Scientist: The target is dihydroneopterin aldolase from Alphaproteobacteria, possibly just one domain of it: MIRKQRSIAVENLVVSASIGIYPHEHEAPQRVRLSFDAEVALPDSLSDDFSNVLSYEVFVNTARAMMLEGHFNLLETLVDELADRVFSDTRMISLRVKGEKLDVFEDAESASVTVTLSREP
Scientist: The binder is a nanobody, and the starting design is: DVQLQESGGGLVQAGGSLRLSCAASGSTDSILWYGWWRQAPGKEREFVARILKSGDTYLADSVKGRFTISIDSAENTLALQMNRLKPEDTAVYYCFAADTDLYWGQGTQVTVSS

Here is the predicted structure of the unmutated complex.
């Protein structure tokens, strides 16, 4: 018997965000890098029909729309809210979202928060 | 691919008011931020105010309570209402917009006489 698991992902999506608690963080946007990885339910039948599959476009569309909604004080809040919105589709069995601030430290590539969500059986 | 054009600058007496406008054109759908910076003679450019597409505003401490920033999203027109003006508000005022890039207007002169 062959068992199949399917994941969809978007890696290293860079968006411009209004984020941070310090005064200078209100004066200019910052680069935030987002990565999504989700395990998705398999459809009951084989079909070359996009209506039967969850599109990884949901990650990008949700992220871009959310960045336009306002200022986030904490990266944790941004990543938590983004994960909660994306995970509302029940075809998604588990989800990992990583958010990175790219401009925090001159000598580090990023500072990051990662959230993992899964459904209980 | 965003163009910004300021207007409304001029000479005003201390204590007076002035309203600056900035018309934005081009690819504005992705713009997160609109705002104003200013540059006084011999000084570096200084943040004044910004407004997010959502309407969320932030003003520099030096202008809080005196300046108000607003945007008409339908007209893509940014405004800065400046009340109780002081001589130290004298500067060239630049409109700016931002997505992943920054876009600047040419600037408009505001002169506040004592």
């Amino acid at each position: 018997m062959i068992r199949k698991q399917r994941s969809i992902a978007v890696e290293n999506l860079v968006v411009s965000a209004s984020i941070g608690i310090y005064p200078h963080e209100h004066e200019a946007p910052q680069r935030v890098r987002l990565s999504f990885d989700a395990e998705v339910a398999l459809p009951d039948s084989l079909s070359d029909d996009f209506s039967n599959v969850l599109s990884y476009e949901v990650f990008v569309n949700t992220a871009r729309a959310m960045m336009l909604e306002g200022h986030f004080n904490l990266l944790e809040t941004l990543v938590d809210e983004l994960a909660d919105r994306v995970f509302s589709d029940t075809r998604m069995i588990s989800l990992r979202v990583k958010g990175e601030k790219l401009d925090v430290f001159e000598d580090a590539e990023s500072a990051s928060v990662t959230v993992t969500l899964s459904r209980e059986p | 691919d965003v163009q910004l054009q300021e207007s409304g600058g001029g000479l005003v007496q201390a204590g007076g008011s002035l309203r600056l406008s900035c018309a934005a054109s081009g690819s504005t759908d992705s713009i997160l931020w609109y705002g104003w910076w200013r540059q006084a003679p011999g000084k570096e450019r200084e943040f004044v105010a910004r407004i997010l597409k959502s309407g969320d505003t932030y003003l520099a401490d030096s202008v809080k309570g005196r300046f108000t920033i607003s945007i008409d999203s339908a007209e893509n027109t940014l405004a800065l209402q400046m009340n109780r003006l002081k001589p130290e508000d004298t500067a060239v005022y630049y409109c700016f917009a931002a997505d992943t890039d920054l876009y600047w207007g040419q600037g408009t002169q505001v002169t506040v006489s004592s």
Scientist: How does it sit on the target?

Colleague: With all three CDR loops, numbering straight along the chain. In CDR1, L32 touches the target's A17, S18 and L68, while W33 covers S18, H26, E27, A28 and P29. In CDR2, the side chain of R50 hydrogen-bonds to H26, both side chain and backbone. L52 rests on S18, G70 and H71, K53 on L68, and Y58 on H26. The side chain of S54 hydrogen-bonds to the backbone of E69. In CDR3, A98 meets P29, and D99 uses its own backbone to hydrogen-bond to S16. F47, in the framework, leans on E27.

Scientist: Is any of that measured?

Colleague: No. Structures and outcomes alike are computed, with binding judged from how a model rates the interface. Whether any of these designs really binds is unknown.

Scientist: Is binding lost with R to K at position 50, L to G at 52, S to K at 54 and T to S at 100?

Colleague: Yes, predicted binding declines sharply, so the starting design remains the best design so far. The model no longer settles on a placement, so there are no new contacts to compare. Three of the four positions touch the target firmly in the start; T100 only grazes S16. One likely factor is L52G, since glycine has no side chain to cover S18, G70 and H71, but the four mutations can't be separated.

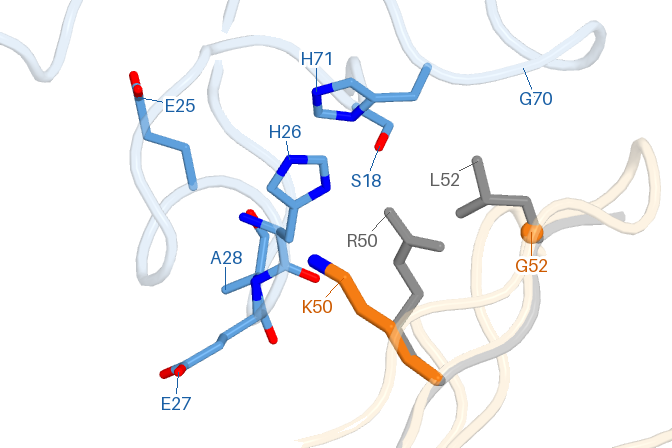
R to K at position 50 and L to G at position 52, laid onto the earlier design's pose near the target's S18, H26, G70 and H71; old side chains are gray, new ones orange and target residues blue. Here and below, any dashes link polar atoms that lie close in one sampled model; the text counts only contacts that most of the models share.

Scientist: Would the variant with W to T at position 33, R to D at 50, L to S at 52 and D to S at 99 be a stronger or a weaker candidate for binding the target?

Colleague: Much weaker, by the prediction, and it isn't kept. Again the model finds no placement it trusts. W33 and L52 supply broad contact and R50 supplies hydrogen bonds to H26. The replacements are small or, at position 50, of opposite charge, which probably strips away much of that grip. Which mutation matters most stays open.

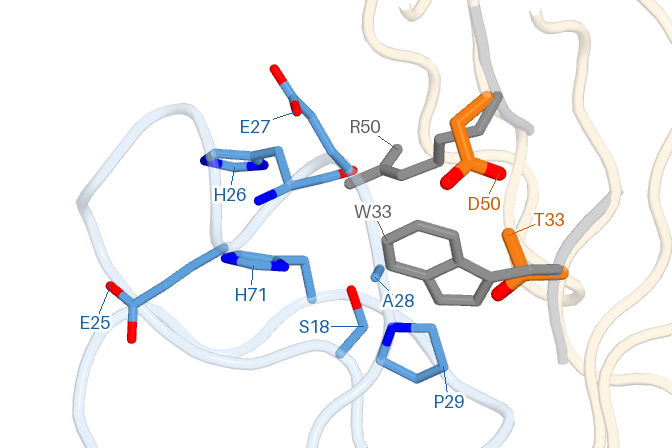
W to T at position 33 and R to D at position 50, laid onto the earlier design's pose near the target's H26, E27, A28 and P29.

Scientist: Would the variant with S to N at position 54 bind the target less well than the best design so far?

Colleague: No, it is predicted to bind better, and it becomes the best design so far. In CDR2, N54 does the same job S54 did: its side chain hydrogen-bonds to the backbone of the target's E69 and lies against that residue. The listed contacts don't change, so they don't explain the gain. Asparagine's longer polar side chain may simply fit a little better there.

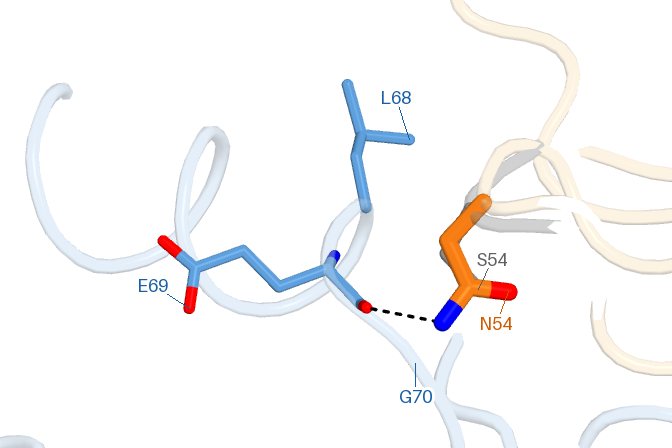
S to N at position 54, beside the target's L68, E69 and G70.

Scientist: Is binding to the target worse or better with F to R at position 96?

Colleague: Much worse, according to the model, so N54 stays and R96 is dropped. F96 sits in CDR3 and only brushes the target's E27. With arginine, no reliable placement emerges. An acidic neighbor might seem to welcome a positive charge, but the prediction says otherwise. Perhaps a long, charged side chain is poorly tolerated where a greasy one sat.

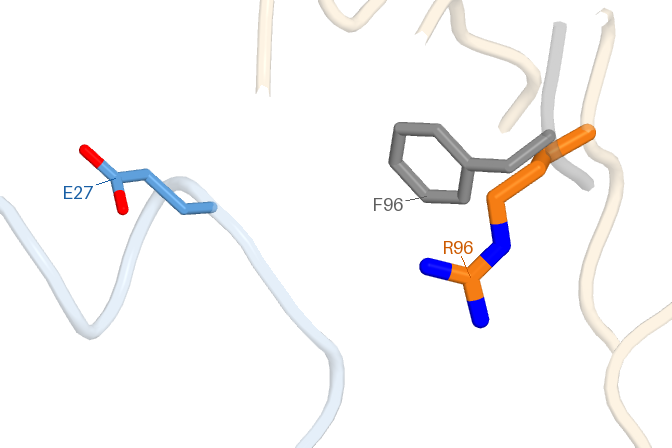
F to R at position 96, near the target's E27.

Scientist: Quick question: does I to D at position 31 make the binder bind the target better?

Colleague: No, it is predicted to bind worse, and the best design so far stands. I31, in CDR1, lightly touches the target's L68. D31 actually presses closer to L68, while neighboring L32 loses A17. More contact isn't better contact here: a negative charge against a greasy leucine is probably a poor match.

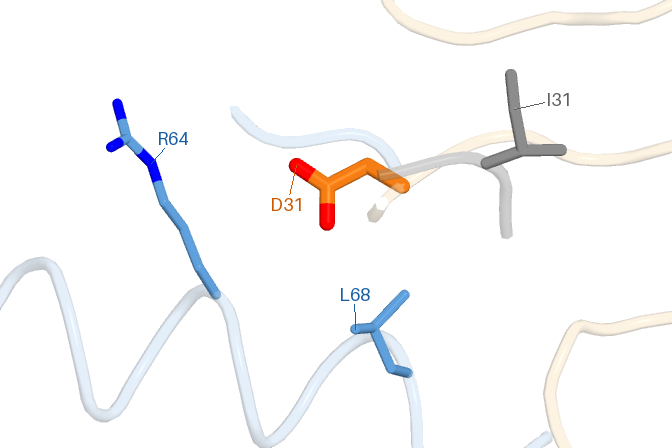
I to D at position 31, near the target's R64 and L68.

Scientist: Is binding lost with W to M at position 33?

Colleague: No, it's gained, by the prediction, and M33 joins N54 in the best design so far. W33 covered H26, E27, A28 and P29; M33 keeps only A28 and P29. Its neighbors adjust, though: L32 picks up S16 and P29 while giving up L68, and R50 now also lies against H26. Perhaps the slimmer side chain lets those neighbors settle in, while staying greasy enough for P29.

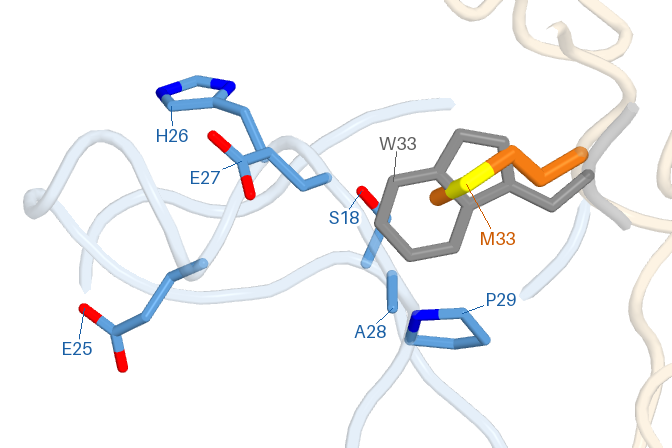
W to M at position 33, near the target's H26, E27, A28 and P29.

Scientist: Would the variant with T to V at position 100 be a stronger or a weaker candidate for binding the target?

Colleague: Neither; the two are predicted to be equivalent, so T100 stays for now. In CDR3, T100 skims S16, and V100 skims V14, V15 and S16. Valine is greasier and similar in size, which suits two valines, but the contacts are still light, which may be why little changes.

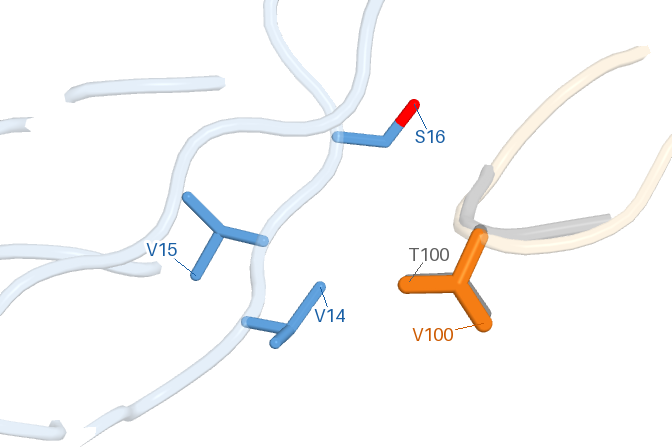
T to V at position 100, near the target's V14, V15 and S16.

Scientist: Would the variant with D to S at position 29, S to L at 30, L to V at 32 and M to R at 33 bind the target less well than the best design so far?

Colleague: Yes, much less well, in the model's estimate, so none of the four is kept. R33 gains hydrogen bonds to S18 and to the backbones of H26 and E27, and still touches A28 and P29. V32 moves from S16, A17, S18 and P29 to M67 and L68, and R50 stops lying against H26. The added hydrogen bonds evidently don't compensate. Perhaps the shift in CDR1 costs more, though the contacts don't say which mutation is to blame.

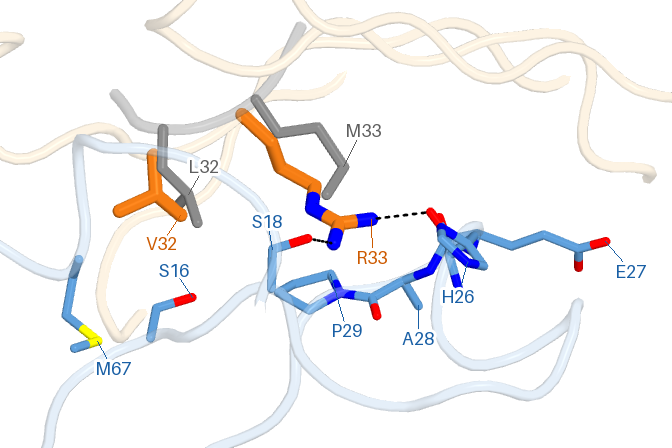
M to R at position 33 and L to V at position 32, near the target's S16, S18, H26, E27 and M67.

Scientist: Is binding to the target worse or better with S to L at position 30 alone?

Colleague: Neither; it's predicted to be unchanged, and S30 stays. This CDR1 residue lightly touches the target's L68 either way. A greasy leucine suits that neighbor on paper, but the contact remains slight, which probably limits any benefit.

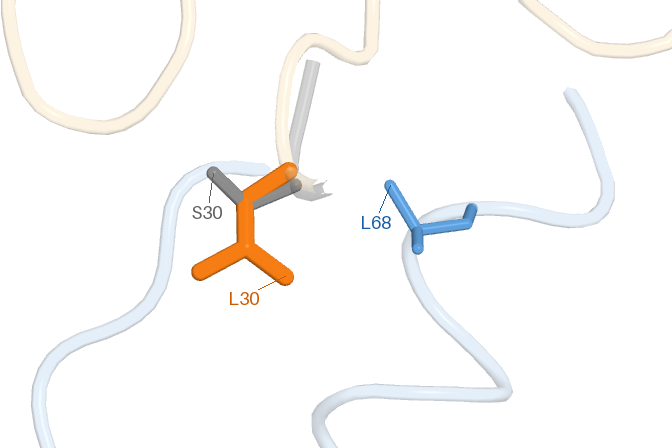
S to L at position 30, near the target's L68.

Scientist: Quick question: does F to I at position 96 make the binder bind the target better?

Colleague: No, predicted binding stays about the same, and F96 is retained. The light touch on E27 disappears with I96, at no visible cost. So an aromatic ring doesn't seem essential here. Set beside the arginine variant, this suggests that the position wants a greasy side chain rather than a charged one.

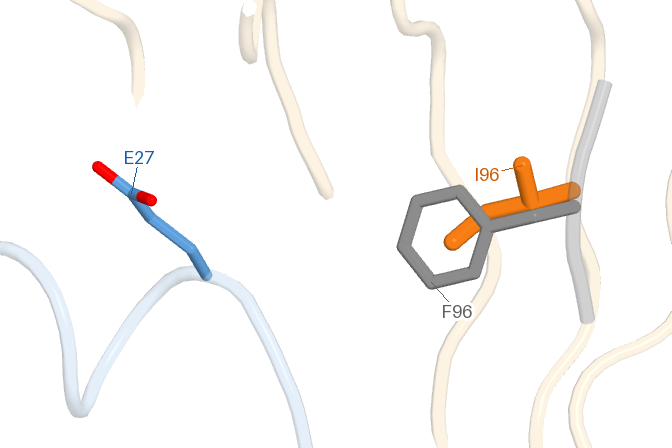
F to I at position 96, near the target's E27.

Scientist: Is binding lost with L to F at position 32, L to E at 52, N to L at 54 and L to I at 102?

Colleague: Yes, predicted binding falls heavily, and the best design so far is untouched. No dependable placement comes out. L52E puts a charge where leucine covers S18, G70 and H71, and N54L removes the side chain that hydrogen-bonds to the backbone of E69. Either could plausibly hurt, but the mutations arrive together, so neither can be singled out.

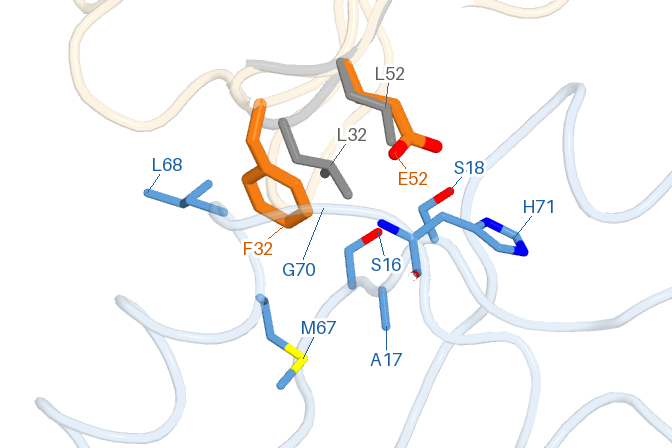
L to F at position 32 and L to E at position 52, laid onto the earlier design's pose near the target's S18, L68, G70 and H71.

Scientist: Would the variant with L to N at position 52 be a stronger or a weaker candidate for binding the target?

Colleague: Weaker, by the prediction, so L52 stays. This one is a clean test of the CDR2 position. L52 covers S18, G70 and H71; N52 trades that for a single hydrogen bond to S18. The likely reason is that one polar contact doesn't repay the lost greasy coverage.

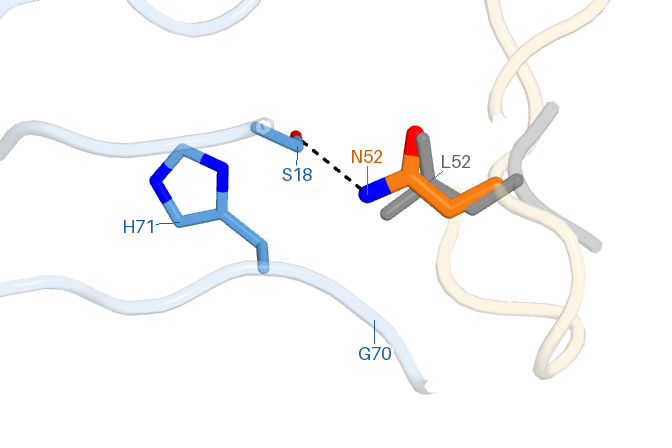
L to N at position 52, near the target's S18, G70 and H71.

Scientist: Would the variant with T to Y at position 100 bind the target less well than the best design so far?

Colleague: No, about as well, the model predicts, so T100 is still in place. Y100 reaches more than threonine does: its side chain hydrogen-bonds to the backbone of V14 and rests on that residue. The extra contact earns nothing visible. Perhaps the cost of placing a large side chain offsets it.

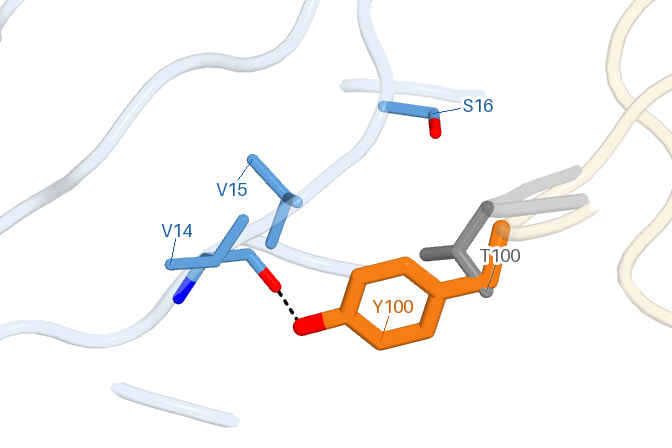
T to Y at position 100, near the target's V14, V15 and S16.

Scientist: Is binding to the target worse or better with D to L at position 99?

Colleague: Neither; it comes out as unchanged in the predictions, and D99 stays. The key contact in CDR3 is made by the residue's backbone, which hydrogen-bonds to S16 with either side chain. That probably explains the tolerance. Nearby, L32 swaps S16 for L68.

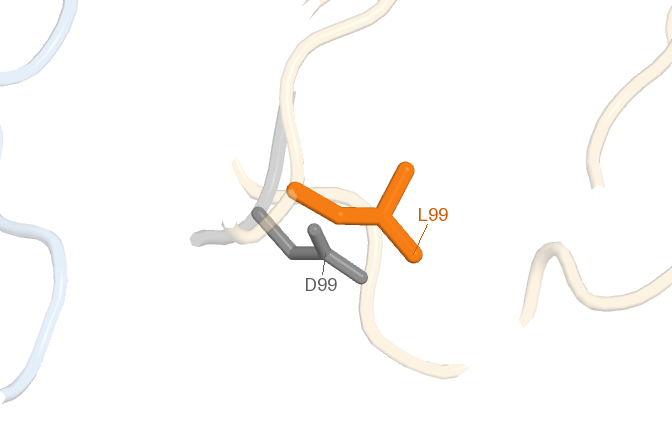
D to L at position 99, with no target residue close enough to be drawn.

Scientist: Quick question: does A to V at position 98 make the binder bind the target better?

Colleague: No, it is predicted to bind much worse, and A98 stays. The contacts hardly explain so large a drop: V98 still touches P29, and L32 merely trades S18 for L68. Valine is bulkier than alanine, so this part of CDR3 may have little room to spare, but that's a guess.

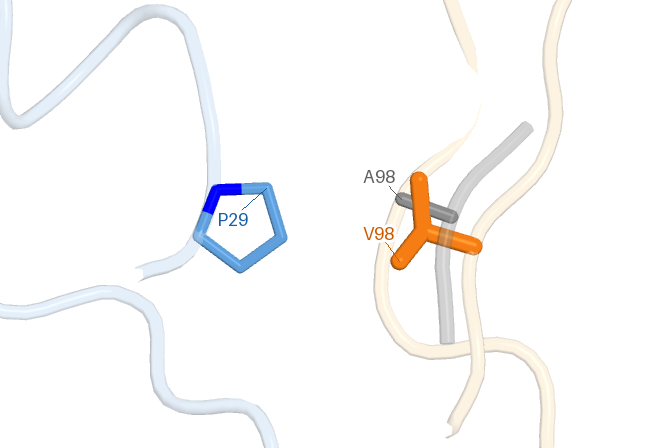
A to V at position 98, near the target's P29.

Scientist: Is binding lost with N to S at position 54, returning to the starting residue?

Colleague: No, it's preserved, as far as the model can tell, and N54 stays. S54 now only grazes L68, E69 and G70, without the hydrogen bond to the backbone of E69, and L32 shifts from S16 to L68. N54 looked better than S54 when W33 was present; with M33, the difference fades. Its advantage seems to depend on the surroundings.

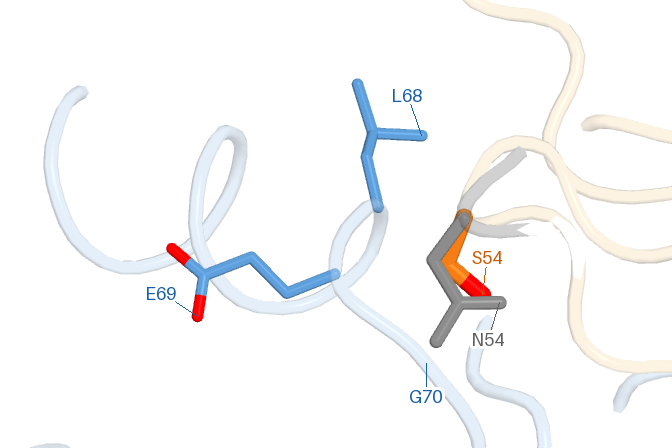
N to S at position 54, near the target's L68, E69 and G70.

Scientist: Would the variant with L to V at position 32 be a stronger or a weaker candidate for binding the target?

Colleague: Neither; it's predicted to be equivalent, and L32 remains. L32 touches S16, A17, S18 and P29, while the shorter V32 keeps only S16. Losing those contacts costs nothing visible, so this CDR1 position probably needs only a modest greasy side chain.

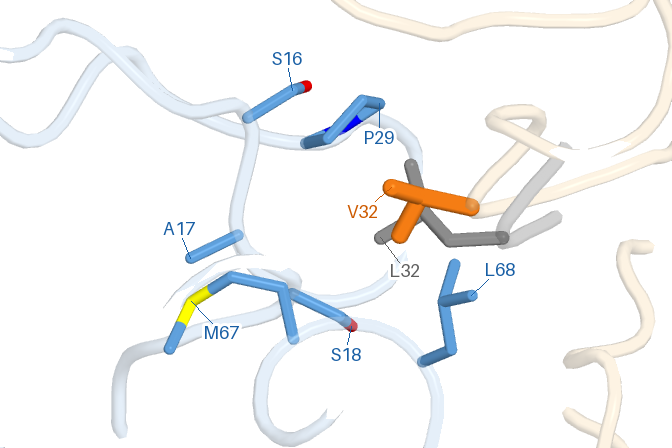
L to V at position 32, near the target's S16, A17, S18 and P29.

Scientist: Would the variant with I to V at position 31, R to L at 50, F to H at 96 and D to T at 99 bind the target less well than the best design so far?

Colleague: Yes, far less well, by the prediction, and all four are set aside. The model can't place this variant with confidence. R50L is a reasonable suspect, because leucine can't make the side-chain hydrogen bonds to H26. Still, the other three changes come with it, so that stays an inference.

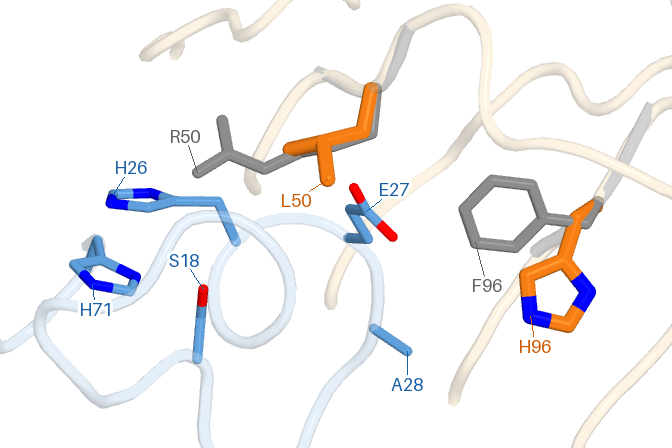
R to L at position 50 and F to H at position 96, laid onto the earlier design's pose near the target's H26, E27 and A28.

Scientist: Is binding to the target worse or better with S to L at position 30, L to V at 32, K to R at 53 and T to V at 100?

Colleague: Better, the model predicts, and all four mutations carry forward. L30 now rests on R64, and V100 sits firmly on V14 and V15. V32 keeps S16 but gives up A17, S18 and P29, while R53 holds L68 as K53 did. L30, V32 and V100 each made little difference alone, so the gain may come from the combination or from K53R, which has no test of its own.

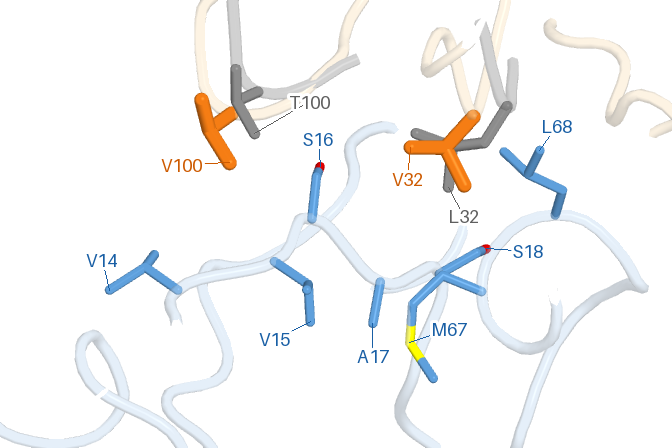
L to V at position 32 and T to V at position 100, near the target's V14, V15, S16 and L68.

Scientist: Which design is best overall, then?

Colleague: That last one. It differs from the start by S30L, L32V, W33M, K53R, S54N and T100V, and is predicted to bind far better, with moderate confidence in the modelled interface: DVQLQESGGGLVQAGGSLRLSCAASGSTDLIVMYGWWRQAPGKEREFVARILRNGDTYLADSVKGRFTISIDSAENTLALQMNRLKPEDTAVYYCFAADVDLYWGQGTQVTVSS

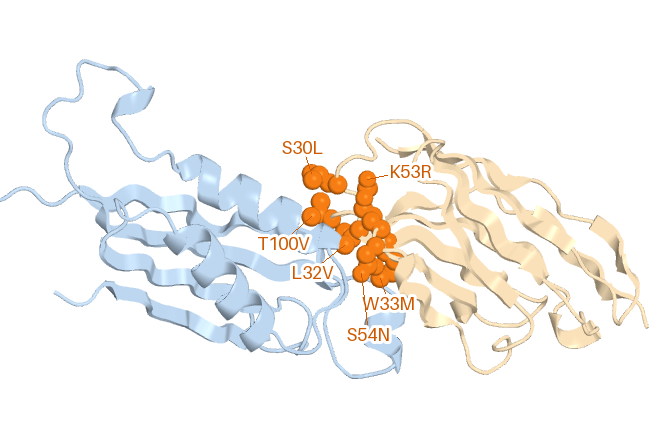
The whole final complex, with the target in pale blue, the binder in pale orange, and the side chains that differ from the start as orange spheres.

Scientist: So what does this target want from a binder?

Colleague: The predictions favor a mostly greasy surface with a few well-placed polar contacts. In CDR2, keep leucine at 52 to cover S18, G70 and H71: asparagine alone weakens predicted binding, and glycine, serine and glutamate appear only in groups that fail. Keep arginine at 50 for H26, with the caution that its replacements were never tried alone. At 54, asparagine or serine can serve beside E69. At 53, lysine and arginine both rest on L68.

Scientist: And the other two loops?

Colleague: In CDR1, methionine is favored over tryptophan at 33, against A28 and P29. Leucine or valine works at 32, and serine or leucine at 30. Avoid aspartate at 31, close to L68. In CDR3, keep the small alanine at 98 by P29, and a greasy residue, not arginine, at 96. Position 99 works through its backbone, so aspartate and leucine both pass. Position 100 accepts threonine, valine or tyrosine, with valine in the best design, against V14 and V15. Above all, don't just count contacts: arginine at 33 came with new hydrogen bonds in a variant that was still predicted to be much worse.